Scientist: The target is leucyl/phenylalanyl-tRNA--protein transferase from Actinomycetota: MLTAYRLGVFPMGLGEGGTPPMGWWCPTWRGVLRPGHVHVSRSLRRSLRSFEVTVDEDFAAVVAACADPDRDGHWITPDVVAAYTELHALGWAHSVEVRDGDGTLVGGLYGIAVGGLFAGESMFHHATDASKAALVHLDRMIAADGDPRRIIDVQWRTPHLGSLGIEEIHRQEYLARLRLALEAPTPDLASLV

The starting minibinder is: QFDQEDLLKNPDNKEFKGLTEEQLKEKAKKQYKENKKGKKPPDILAYIVVGGKAYTFELSKNQ

Folding the sequences together gives this model.
Amino acid sequence: MLTAYRLGVFPMGLGEGGTPPMGWWCPTWRGVLRPGHVHVSRSLRRSLRSFEVTVDEDFAAVVAACADPDRDGHWITPDVVAAYTELHALGWAHSVEVRDGDGTLVGGLYGIAVGGLFAGESMFHHATDASKAALVHLDRMIAADGDPRRIIDVQWRTPHLGSLGIEEIHRQEYLARLRLALEAPTPDLASLV
Amino acid sequence: QFDQEDLLKNPDNKEFKGLTEEQLKEKAKKQYKENKKGKKPPDILAYIVVGGKAYTFELSKNQ
């Protein structure tokens, strides 16, 4: 699985329910965020004050929330969950948890950190702005060392994420930027919180 | 070109055995559409290895 991220593709099964045989997929136009360039509106800044954000505190809960079959546009199979759980145990997959003032998990994202690439796999929210809060905090953490080679992959620029400064770049440009990103050191996200 | 060794380790699947290129493309398109919950999916490149053959499909929302 890590080899796929280094090649700029992601796995998605061709069988019923996303089962094998595996396809390897690269969007023609890739949604990316240049670390440090996230746009935070006044209203979003206000919302951020009401959230508590952590890293790797409950990877299983974040993945389970993203795998909810009622969620729009995304399916995560049991085999996919198992693969990411293993990558998390090995230190490659990470979660960002967003909790409200009551300590309830109300948003998050998970993804893969390989060199200067953070490949965001999926995100969810139960409260307004909670998934955006996860991405803003991830952006700040990834940007902390000022390395210009770093890139955050969000697969596509969606309407939900459109106000956050997501770029849309052609696959050829993404692969070129990815090669440079892979030369940067993999961040220790737990230490950057 | 990618290093494809790990990507070539697909198990045999009887459902995919003997499919034409067009039939395989339609299965890939259907599954991509399912992953997007029936929304019109954005353009994407699919690289697929089945039956020891490699295929590259450009899947467009207008196809």
């Amino acid at each position: 699985m890590l080899t796929a991220y280094r090649l700029g593709v992601f796995p998605m099964g061709l069988g019923e329910g996303g089962t094998p045989p595996m396809g390897w997929w690269c969007p023609t136009w890739r949604g990316v965020l240049r670390p440090g360039h996230v746009h935070v509106s006044r209203s979003l800044r206000r919302s951020l004050r009401s959230f508590e954000v952590t890293v790797d505190e409950d990877f299983a809960a974040v993945v389970a929330a993203c795998a909810d079959p009622d969620r729009d546009g995304h399916w995560i199979t049991p085999d996919v969950v198992a693969a990411y759980t293993e990558l998390h145990a090995l230190g490659w997959a990470h979660s960002v948890e967003v909790r409200d003032g009551d300590g309830t998990l109300v948003g998050g994202l998970y993804g893969i950190a390989v060199g200067g690439l953070f490949a965001g796999e999926s995100m969810f929210h139960h409260a307004t702005d909670a998934s955006k809060a996860a991405l803003v905090h991830l952006d700040r953490m990834i940007a902390a060392d000022g390395d210009p080679r770093r890139i955050i992959d969000v697969q596509w620029r969606t309407p939900h994420l459109g106000s956050l400064g997501i770029e849309e770049i052609h696959r050829q440009e993404y692969l070129a930027r990815l090669r440079l990103a892979l030369e940067a050191p993999t961040p220790d996200l737990a230490s950057l919180v | 070109q990618f290093d494809q060794e790990d990507l070539l380790k697909n198990p045999d699947n009887k459902e995919f055995k003997g499919l034409t290129e067009e039939q395989l493309k339609e299965k890939a398109k259907k599954q991509y559409k399912e992953n997007k919950k029936g929304k019109k999916p954005p353009d994407i490149l699919a690289y697929i290895v089945v039956g020891g053959k490699a295929y590259t499909f450009e899947l467009s929302k207008n196809q």

All structures and outcomes here are computed predictions, not measurements.

The first variant pairs K37L with I44V. Binder Lys37 touches target Asp72, while Ile44 lies against target Trp25, Cys26 and Pro27 and hydrogen-bonds through its backbone to Thr28. What do these swaps do to the strength of the complex?

Colleague: Nothing notable is predicted, so the start remains the working design. Leu37 meets target Trp156 instead, and Val44 keeps the packing but loses the hydrogen bond. Binder Gln31 also gains contacts, so gains and losses may cancel.

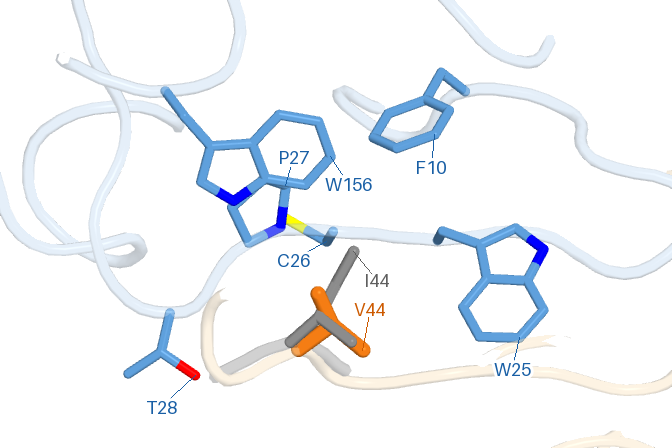
I44V beside target Trp25, Cys26 and Pro27, with the old side chain gray, the new one orange and target residues blue. In every panel, a dashed line is a polar contact in that particular model; some don't hold up in repeat predictions, and the text doesn't count them.

Scientist: Binder Asp43 rests against target Thr28, their backbones hydrogen-bonded. Would the D43E variant bind better or worse than the working design?

Colleague: Far worse, by prediction, so it is dropped. The binder cannot be placed reliably, leaving no contacts to explain why a slightly longer side chain costs so much in this sequence.

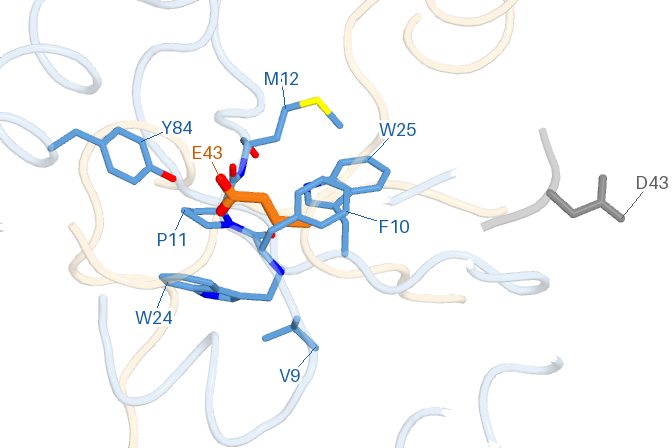
D43E, laid onto the earlier design's pose, with target Phe10, Met12, Trp24 and Trp25.

Scientist: Binder Leu7 touches target Trp24, and Phe16 meets target Leu14, Gly15 and Pro21. Would L7S with F16Y bind more weakly or more strongly?

Colleague: More weakly, the prediction says, and neither is kept. The pose is uncertain. Serine may give up useful nonpolar contact with the tryptophan, but this variant cannot separate the swaps.

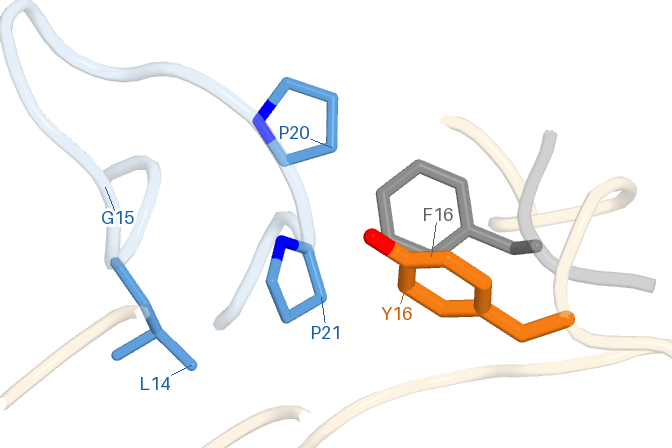
F16Y near target Leu14, Gly15 and Pro21.

Scientist: Tyr47, in the binder's first strand, lies against target Trp24 and pairs with its backbone. What does Y47I do to the complex?

Colleague: It greatly strengthens predicted binding, and this becomes the working design. Ile47 makes the same contacts, so they don't explain the gain. Isoleucine is beta-branched and favors strands, so it may steady the pairing or fit the tryptophan more snugly.

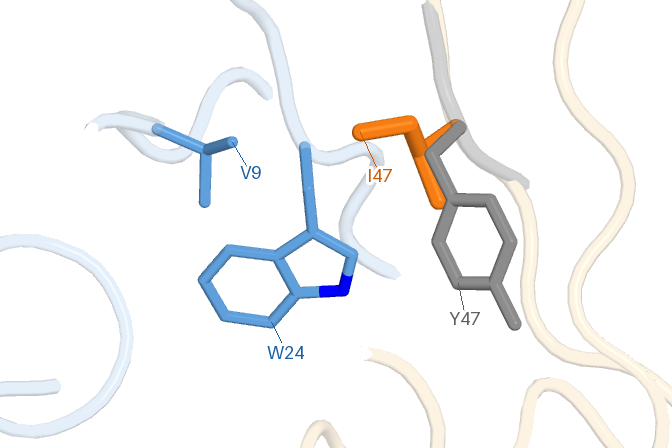
Y47I beside target Val9 and Trp24.

Scientist: Asn10, in a binder loop, now touches target Trp24. Would N10L bind better or worse?

Colleague: Neither; it is predicted to be about the same, and the working design stands. Leu10 reaches target Ala4, Leu7 and Val9 as well as Trp24. However, binder Tyr32 loses target Met12 and Trp25, which may offset that nonpolar gain.

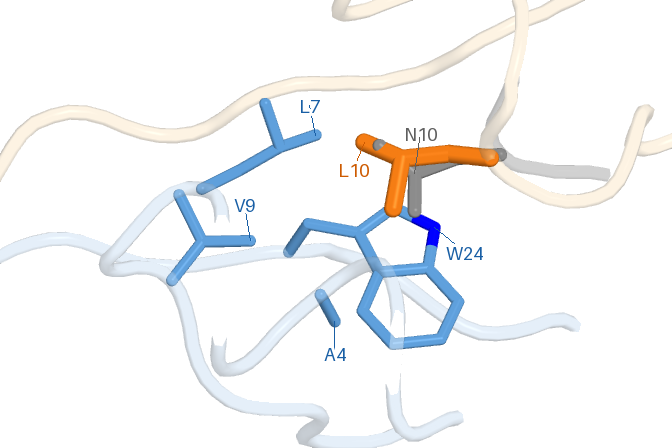
N10L among target Ala4, Leu7, Val9 and Trp24.

Scientist: The neighboring binder residue, Pro11, also touches target Trp24. Would P11Y make binding weaker or stronger?

Colleague: Weaker, as modelled, so proline stays. Tyr11 still meets Trp24, but binder Asp6, Lys9 and Asn10 lose target contacts. Proline's rigid ring may hold this stretch in a useful shape.

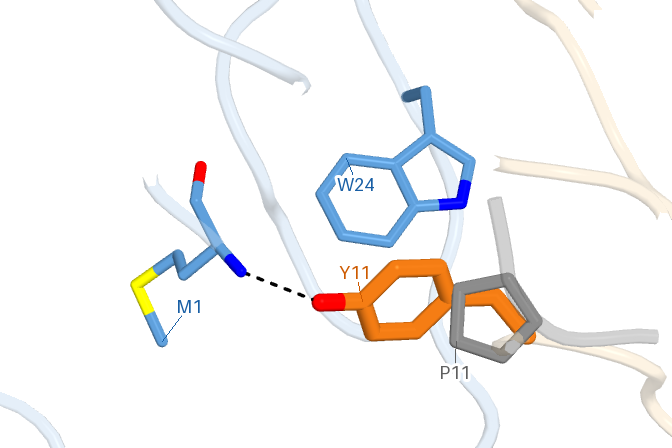
P11Y near target Met1 and Trp24.

Scientist: Now N10L comes with P41F. Binder Asn10 touches target Trp24, while Pro41, in another loop, has no lasting target contact. What does the pair do to the complex?

Colleague: It is predicted to strengthen it, and both swaps carry forward. Leu10 again covers target Ala4, Leu7, Val9 and Trp24. Since N10L alone changes little, the gain seems to need P41F, by itself or in combination. Phe41 finds no steady partner, so the contacts don't say why.

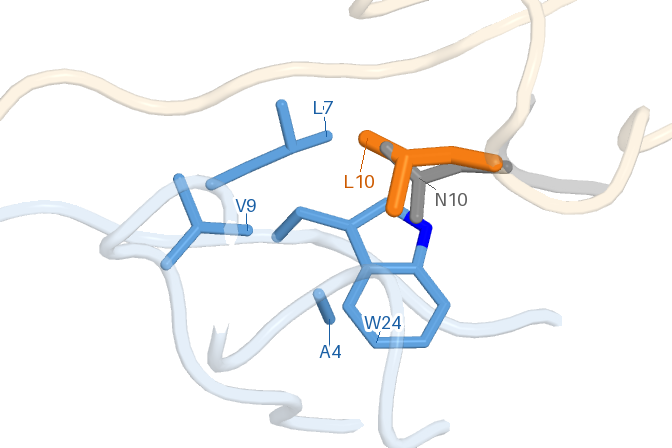
N10L with target Ala4, Leu7, Val9 and Trp24.

Scientist: Gln31, on the binder's second helix, touches target Leu14 and hydrogen-bonds to the Gly15 backbone. Would Q31I bind better or worse?

Colleague: About the same in the prediction, so glutamine stays. Ile31 sits against target Leu14 and Trp25, and the added packing may make up for the missing hydrogen bond.

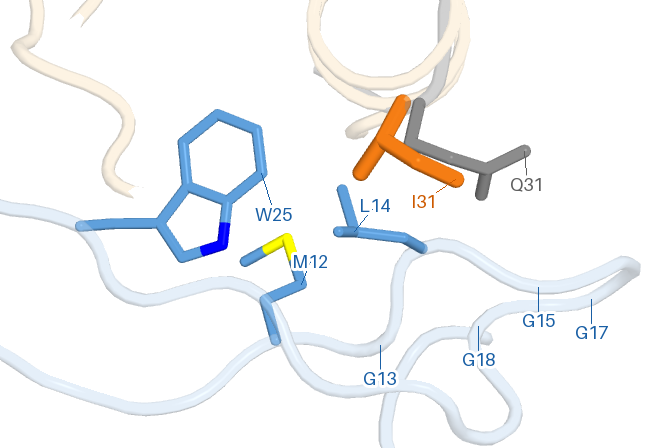
Q31I near target Leu14, Gly15 and Trp25.

Scientist: Binder Phe16 touches target Leu14 and Pro21, and Asp43 bonds through its backbone to target Thr28. Would F16Y with D43E bind more weakly or more strongly?

Colleague: Probably neither; computed binding is roughly equal, and the pair isn't kept. Both new residues retain those contacts. D43E is very costly in the starting sequence, so the swaps adopted since may make the interface more forgiving, though F16Y could also contribute.

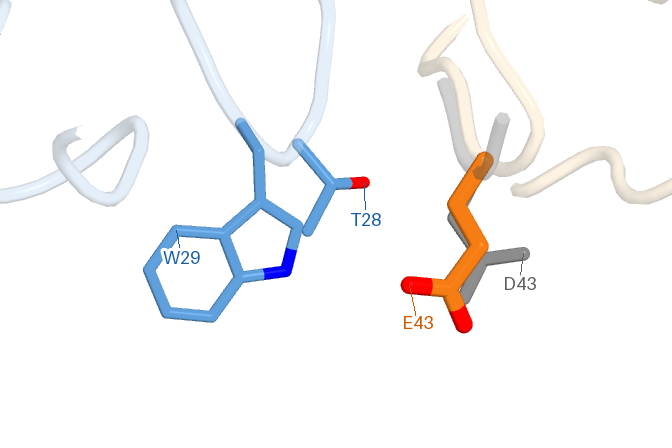
D43E beside target Thr28 and Trp29.

Scientist: Ala28, on the binder's second helix, only grazes target Leu14 and Trp25, while Ile47 lies against target Trp24. What do A28L and I47T do to the complex?

Colleague: They weaken it in the model, and both are dropped. Leu28 makes fuller contact, but Thr47 keeps only the backbone bond to Trp24, and binder Glu58 loses its salt bridge to target Arg171. Threonine is also beta-branched, so position 47 may need nonpolar bulk too, although its effect isn't isolated.

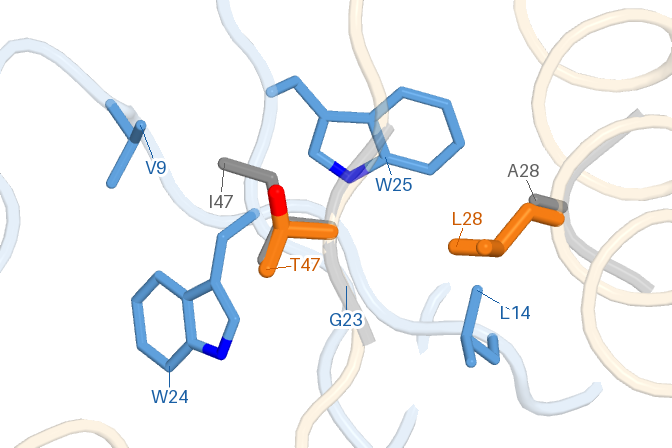
I47T and A28L with target Leu14, Trp24 and Trp25.

Scientist: Binder Gln1 brushes target Arg171, Gln172 and Leu175. Leu45, in the binder's first strand, pairs with the backbone of target Cys26 and touches Arg171. Would Q1D with L45Y bind better or worse?

Colleague: Worse is the prediction, so neither stays. Asp1 forms a salt bridge with target Arg171, and Tyr45 adds contact with target Thr28. But binder Glu58 loses its own bridge to that arginine, so the new charge pair may merely replace an existing one.

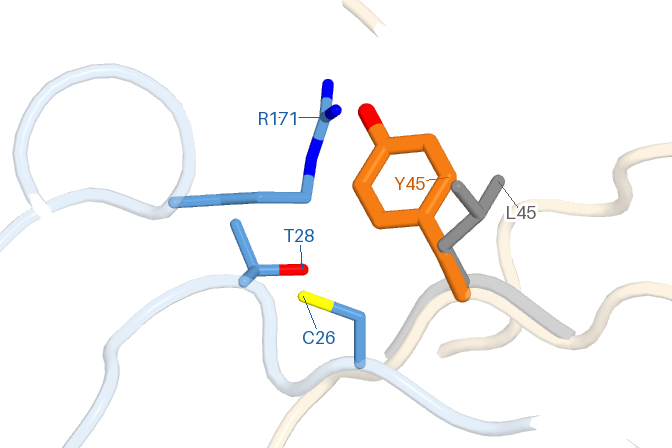
L45Y beside target Cys26, Thr28 and Arg171.

Scientist: Binder Gln31 contacts target Leu14 and Gly15, and loop residue Asn35 skims target Met12 and Trp75. Would Q31L with N35I make binding weaker or stronger?

Colleague: It is expected to be weaker, and the working design stands. Both new side chains meet target Met12 and Trp75, and Leu31 reaches target Trp25. Yet the Leu14 and Gly15 contacts vanish, and binder Tyr32 and Lys36 lose target Trp25 and Trp156, respectively. The new packing may displace more than it adds.

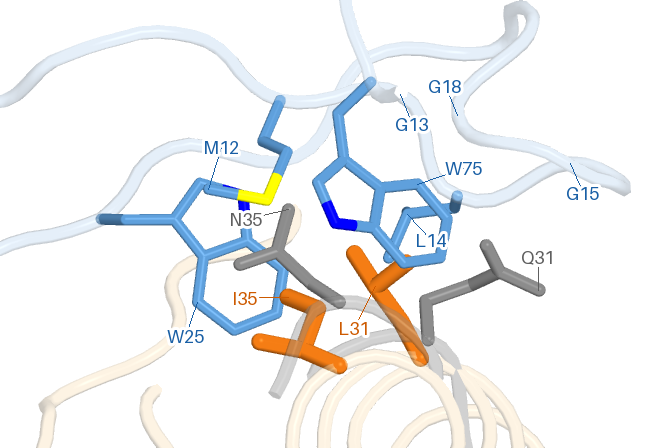
Q31L and N35I near target Met12, Trp25 and Trp75.

Scientist: Binder Leu10 covers target Ala4, Leu7, Val9 and Trp24, while helix residue Glu34 hardly reaches target Gly17. What do L10Q and E34I do to the complex?

Colleague: They weaken predicted binding and are set aside. Gln10 keeps only Ala4 and Trp24, Ile34 has no lasting partner, and binder Lys39 loses its salt bridge to target Asp72. Polar glutamine probably suits that greasy patch less well, though either swap could be responsible.

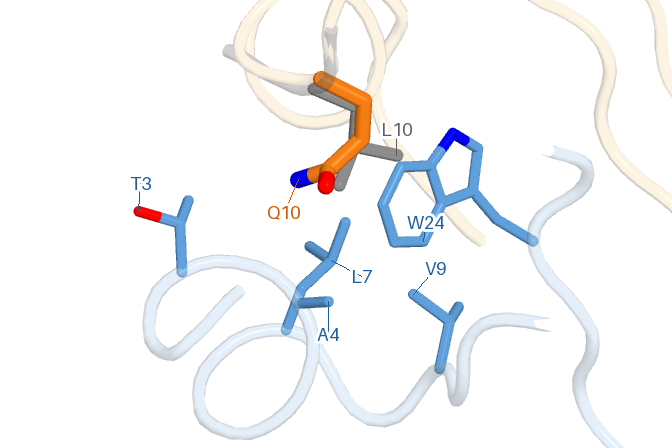
L10Q among target Ala4, Leu7, Val9 and Trp24.

Scientist: Asp6, on the binder's first helix, touches target Leu7. Would D6M bind better or worse?

Colleague: Neither, as computed, so aspartate stays. Met6 touches the same leucine and nothing new, suggesting that a nonpolar side chain offers little here.

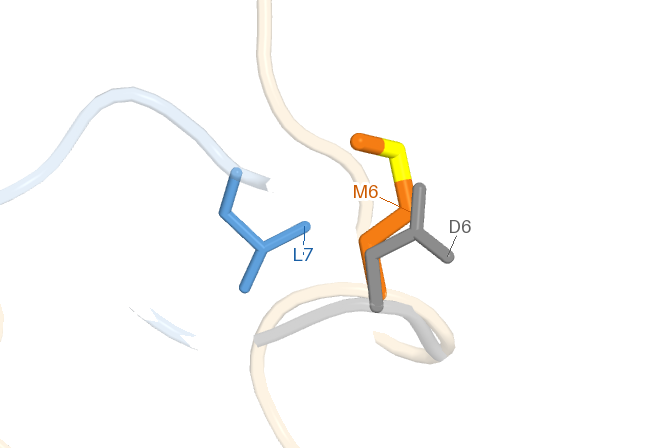
D6M beside target Leu7.

Scientist: Gly38, in a binder loop, has no consistent contact with the target. Would G38L bind more weakly or more strongly?

Colleague: More strongly, by prediction, and it joins the working design. Leu38 nestles among target Phe10, Met12, Trp25 and Trp156, and binder Lys37 gains Phe10 and Met12 too. Filling this largely aromatic patch apparently outweighs the losses, which include the bridge from binder Lys39 to target Asp72.

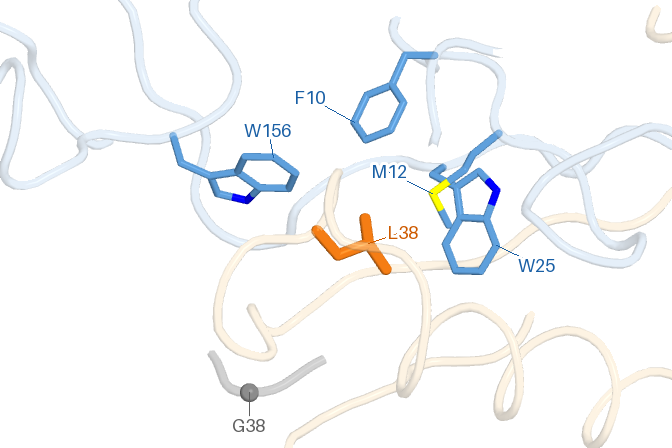
G38L, with the old binder laid onto the new pose, among target Phe10, Met12, Trp25 and Trp156.

Scientist: Binder loop residue Asn13 touches target Pro21 and hydrogen-bonds to the Met22 backbone. Glu58, in the binder's second strand, pairs its charge with target Arg171. What do N13M and E58M do to the complex?

Colleague: They sharply weaken predicted binding, and neither is kept. No reliable pose emerges. Methionine can reproduce neither polar interaction, which may explain the drop, but which loss matters more is unclear.

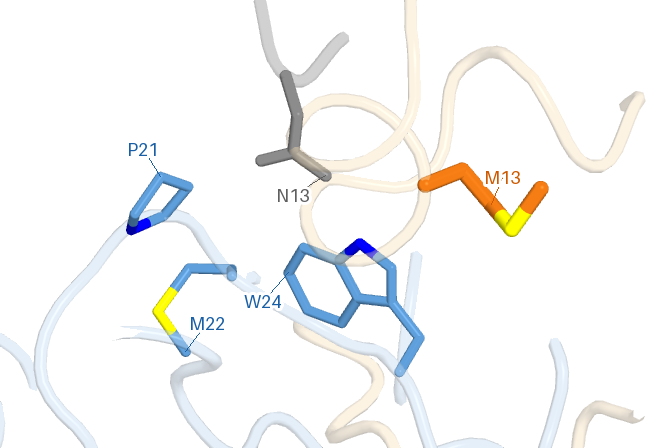
N13M, laid onto the earlier design's pose, near target Pro21, Met22 and Trp24.

Scientist: Binder Gln31 now touches target Leu14 and Trp25 and still bonds to Gly15. Would Q31F bind better or worse?

Colleague: About the same in the model, so the working design is unchanged. Phe31 spreads over target Met12, Gly13, Leu14 and Trp25, but the hydrogen bond goes and binder Asn35 loses Met12. It looks like an even trade.

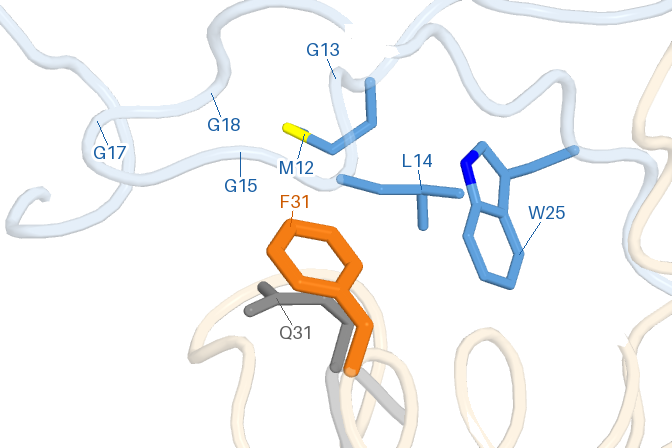
Q31F near target Met12, Gly13, Leu14 and Trp25.

Scientist: Binder Leu10 sits on the nonpolar patch around target Trp24, and Leu45 contacts target Cys26 and Arg171. Would L10K with L45Q make binding weaker or stronger?

Colleague: Far weaker, the prediction says, so both leucines stay. The binder has no dependable placement. Lysine would bring charge onto a nonpolar surface, and glutamine may lie less well along the arginine's carbon chain; either could contribute.

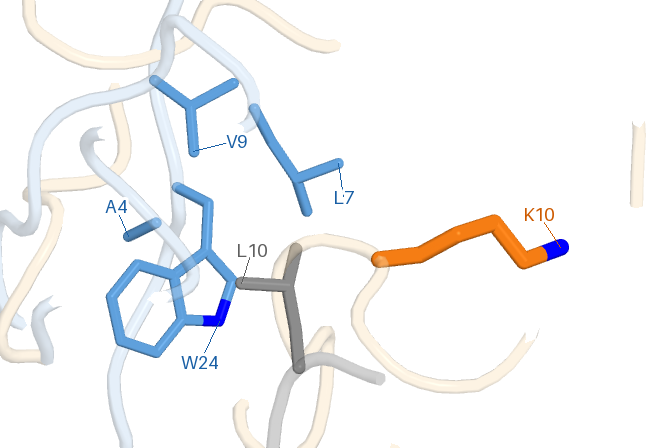
L10K, laid onto the earlier design's pose, among target Ala4, Leu7, Val9 and Trp24.

Scientist: Which design ranks best overall?

Colleague: The one carrying Y47I, N10L, P41F and G38L. Its interface is confidently modelled, and it is predicted to bind far better than the start. Its sequence is: QFDQEDLLKLPDNKEFKGLTEEQLKEKAKKQYKENKKLKKFPDILAIIVVGGKAYTFELSKNQ

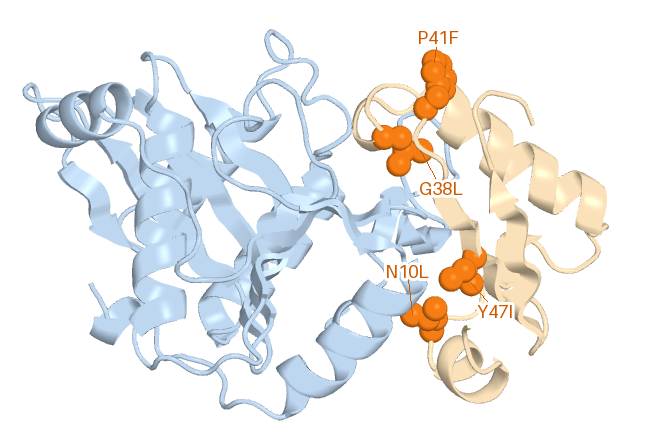
The whole final complex, with the target pale blue, the binder pale orange and side chains that differ from the start as orange spheres.

Scientist: So what does this target want from a binder?

Colleague: The predictions favor backbone pairing from binder positions 43, 45 and 47 to target Thr28, Cys26 and Trp24, surrounded by nonpolar side chains. The clearest cases are isoleucine at 47 against target Trp24 and leucine at 38 among target Phe10, Met12, Trp25 and Trp156. Proline is favored over tyrosine at 11.

Paired swaps give less certain support to leucines at 10 and 45, phenylalanine at 41, asparagine at 13 for the target Met22 backbone, and glutamate at 58 for target Arg171. They argue against polar replacements at 10, 45 and 47, and against removing the polar links at 13 and 58 together. Nonpolar swaps at 6 or 31 bring no predicted gain, and extra packing seems to help only when it is worth more than the contacts it displaces.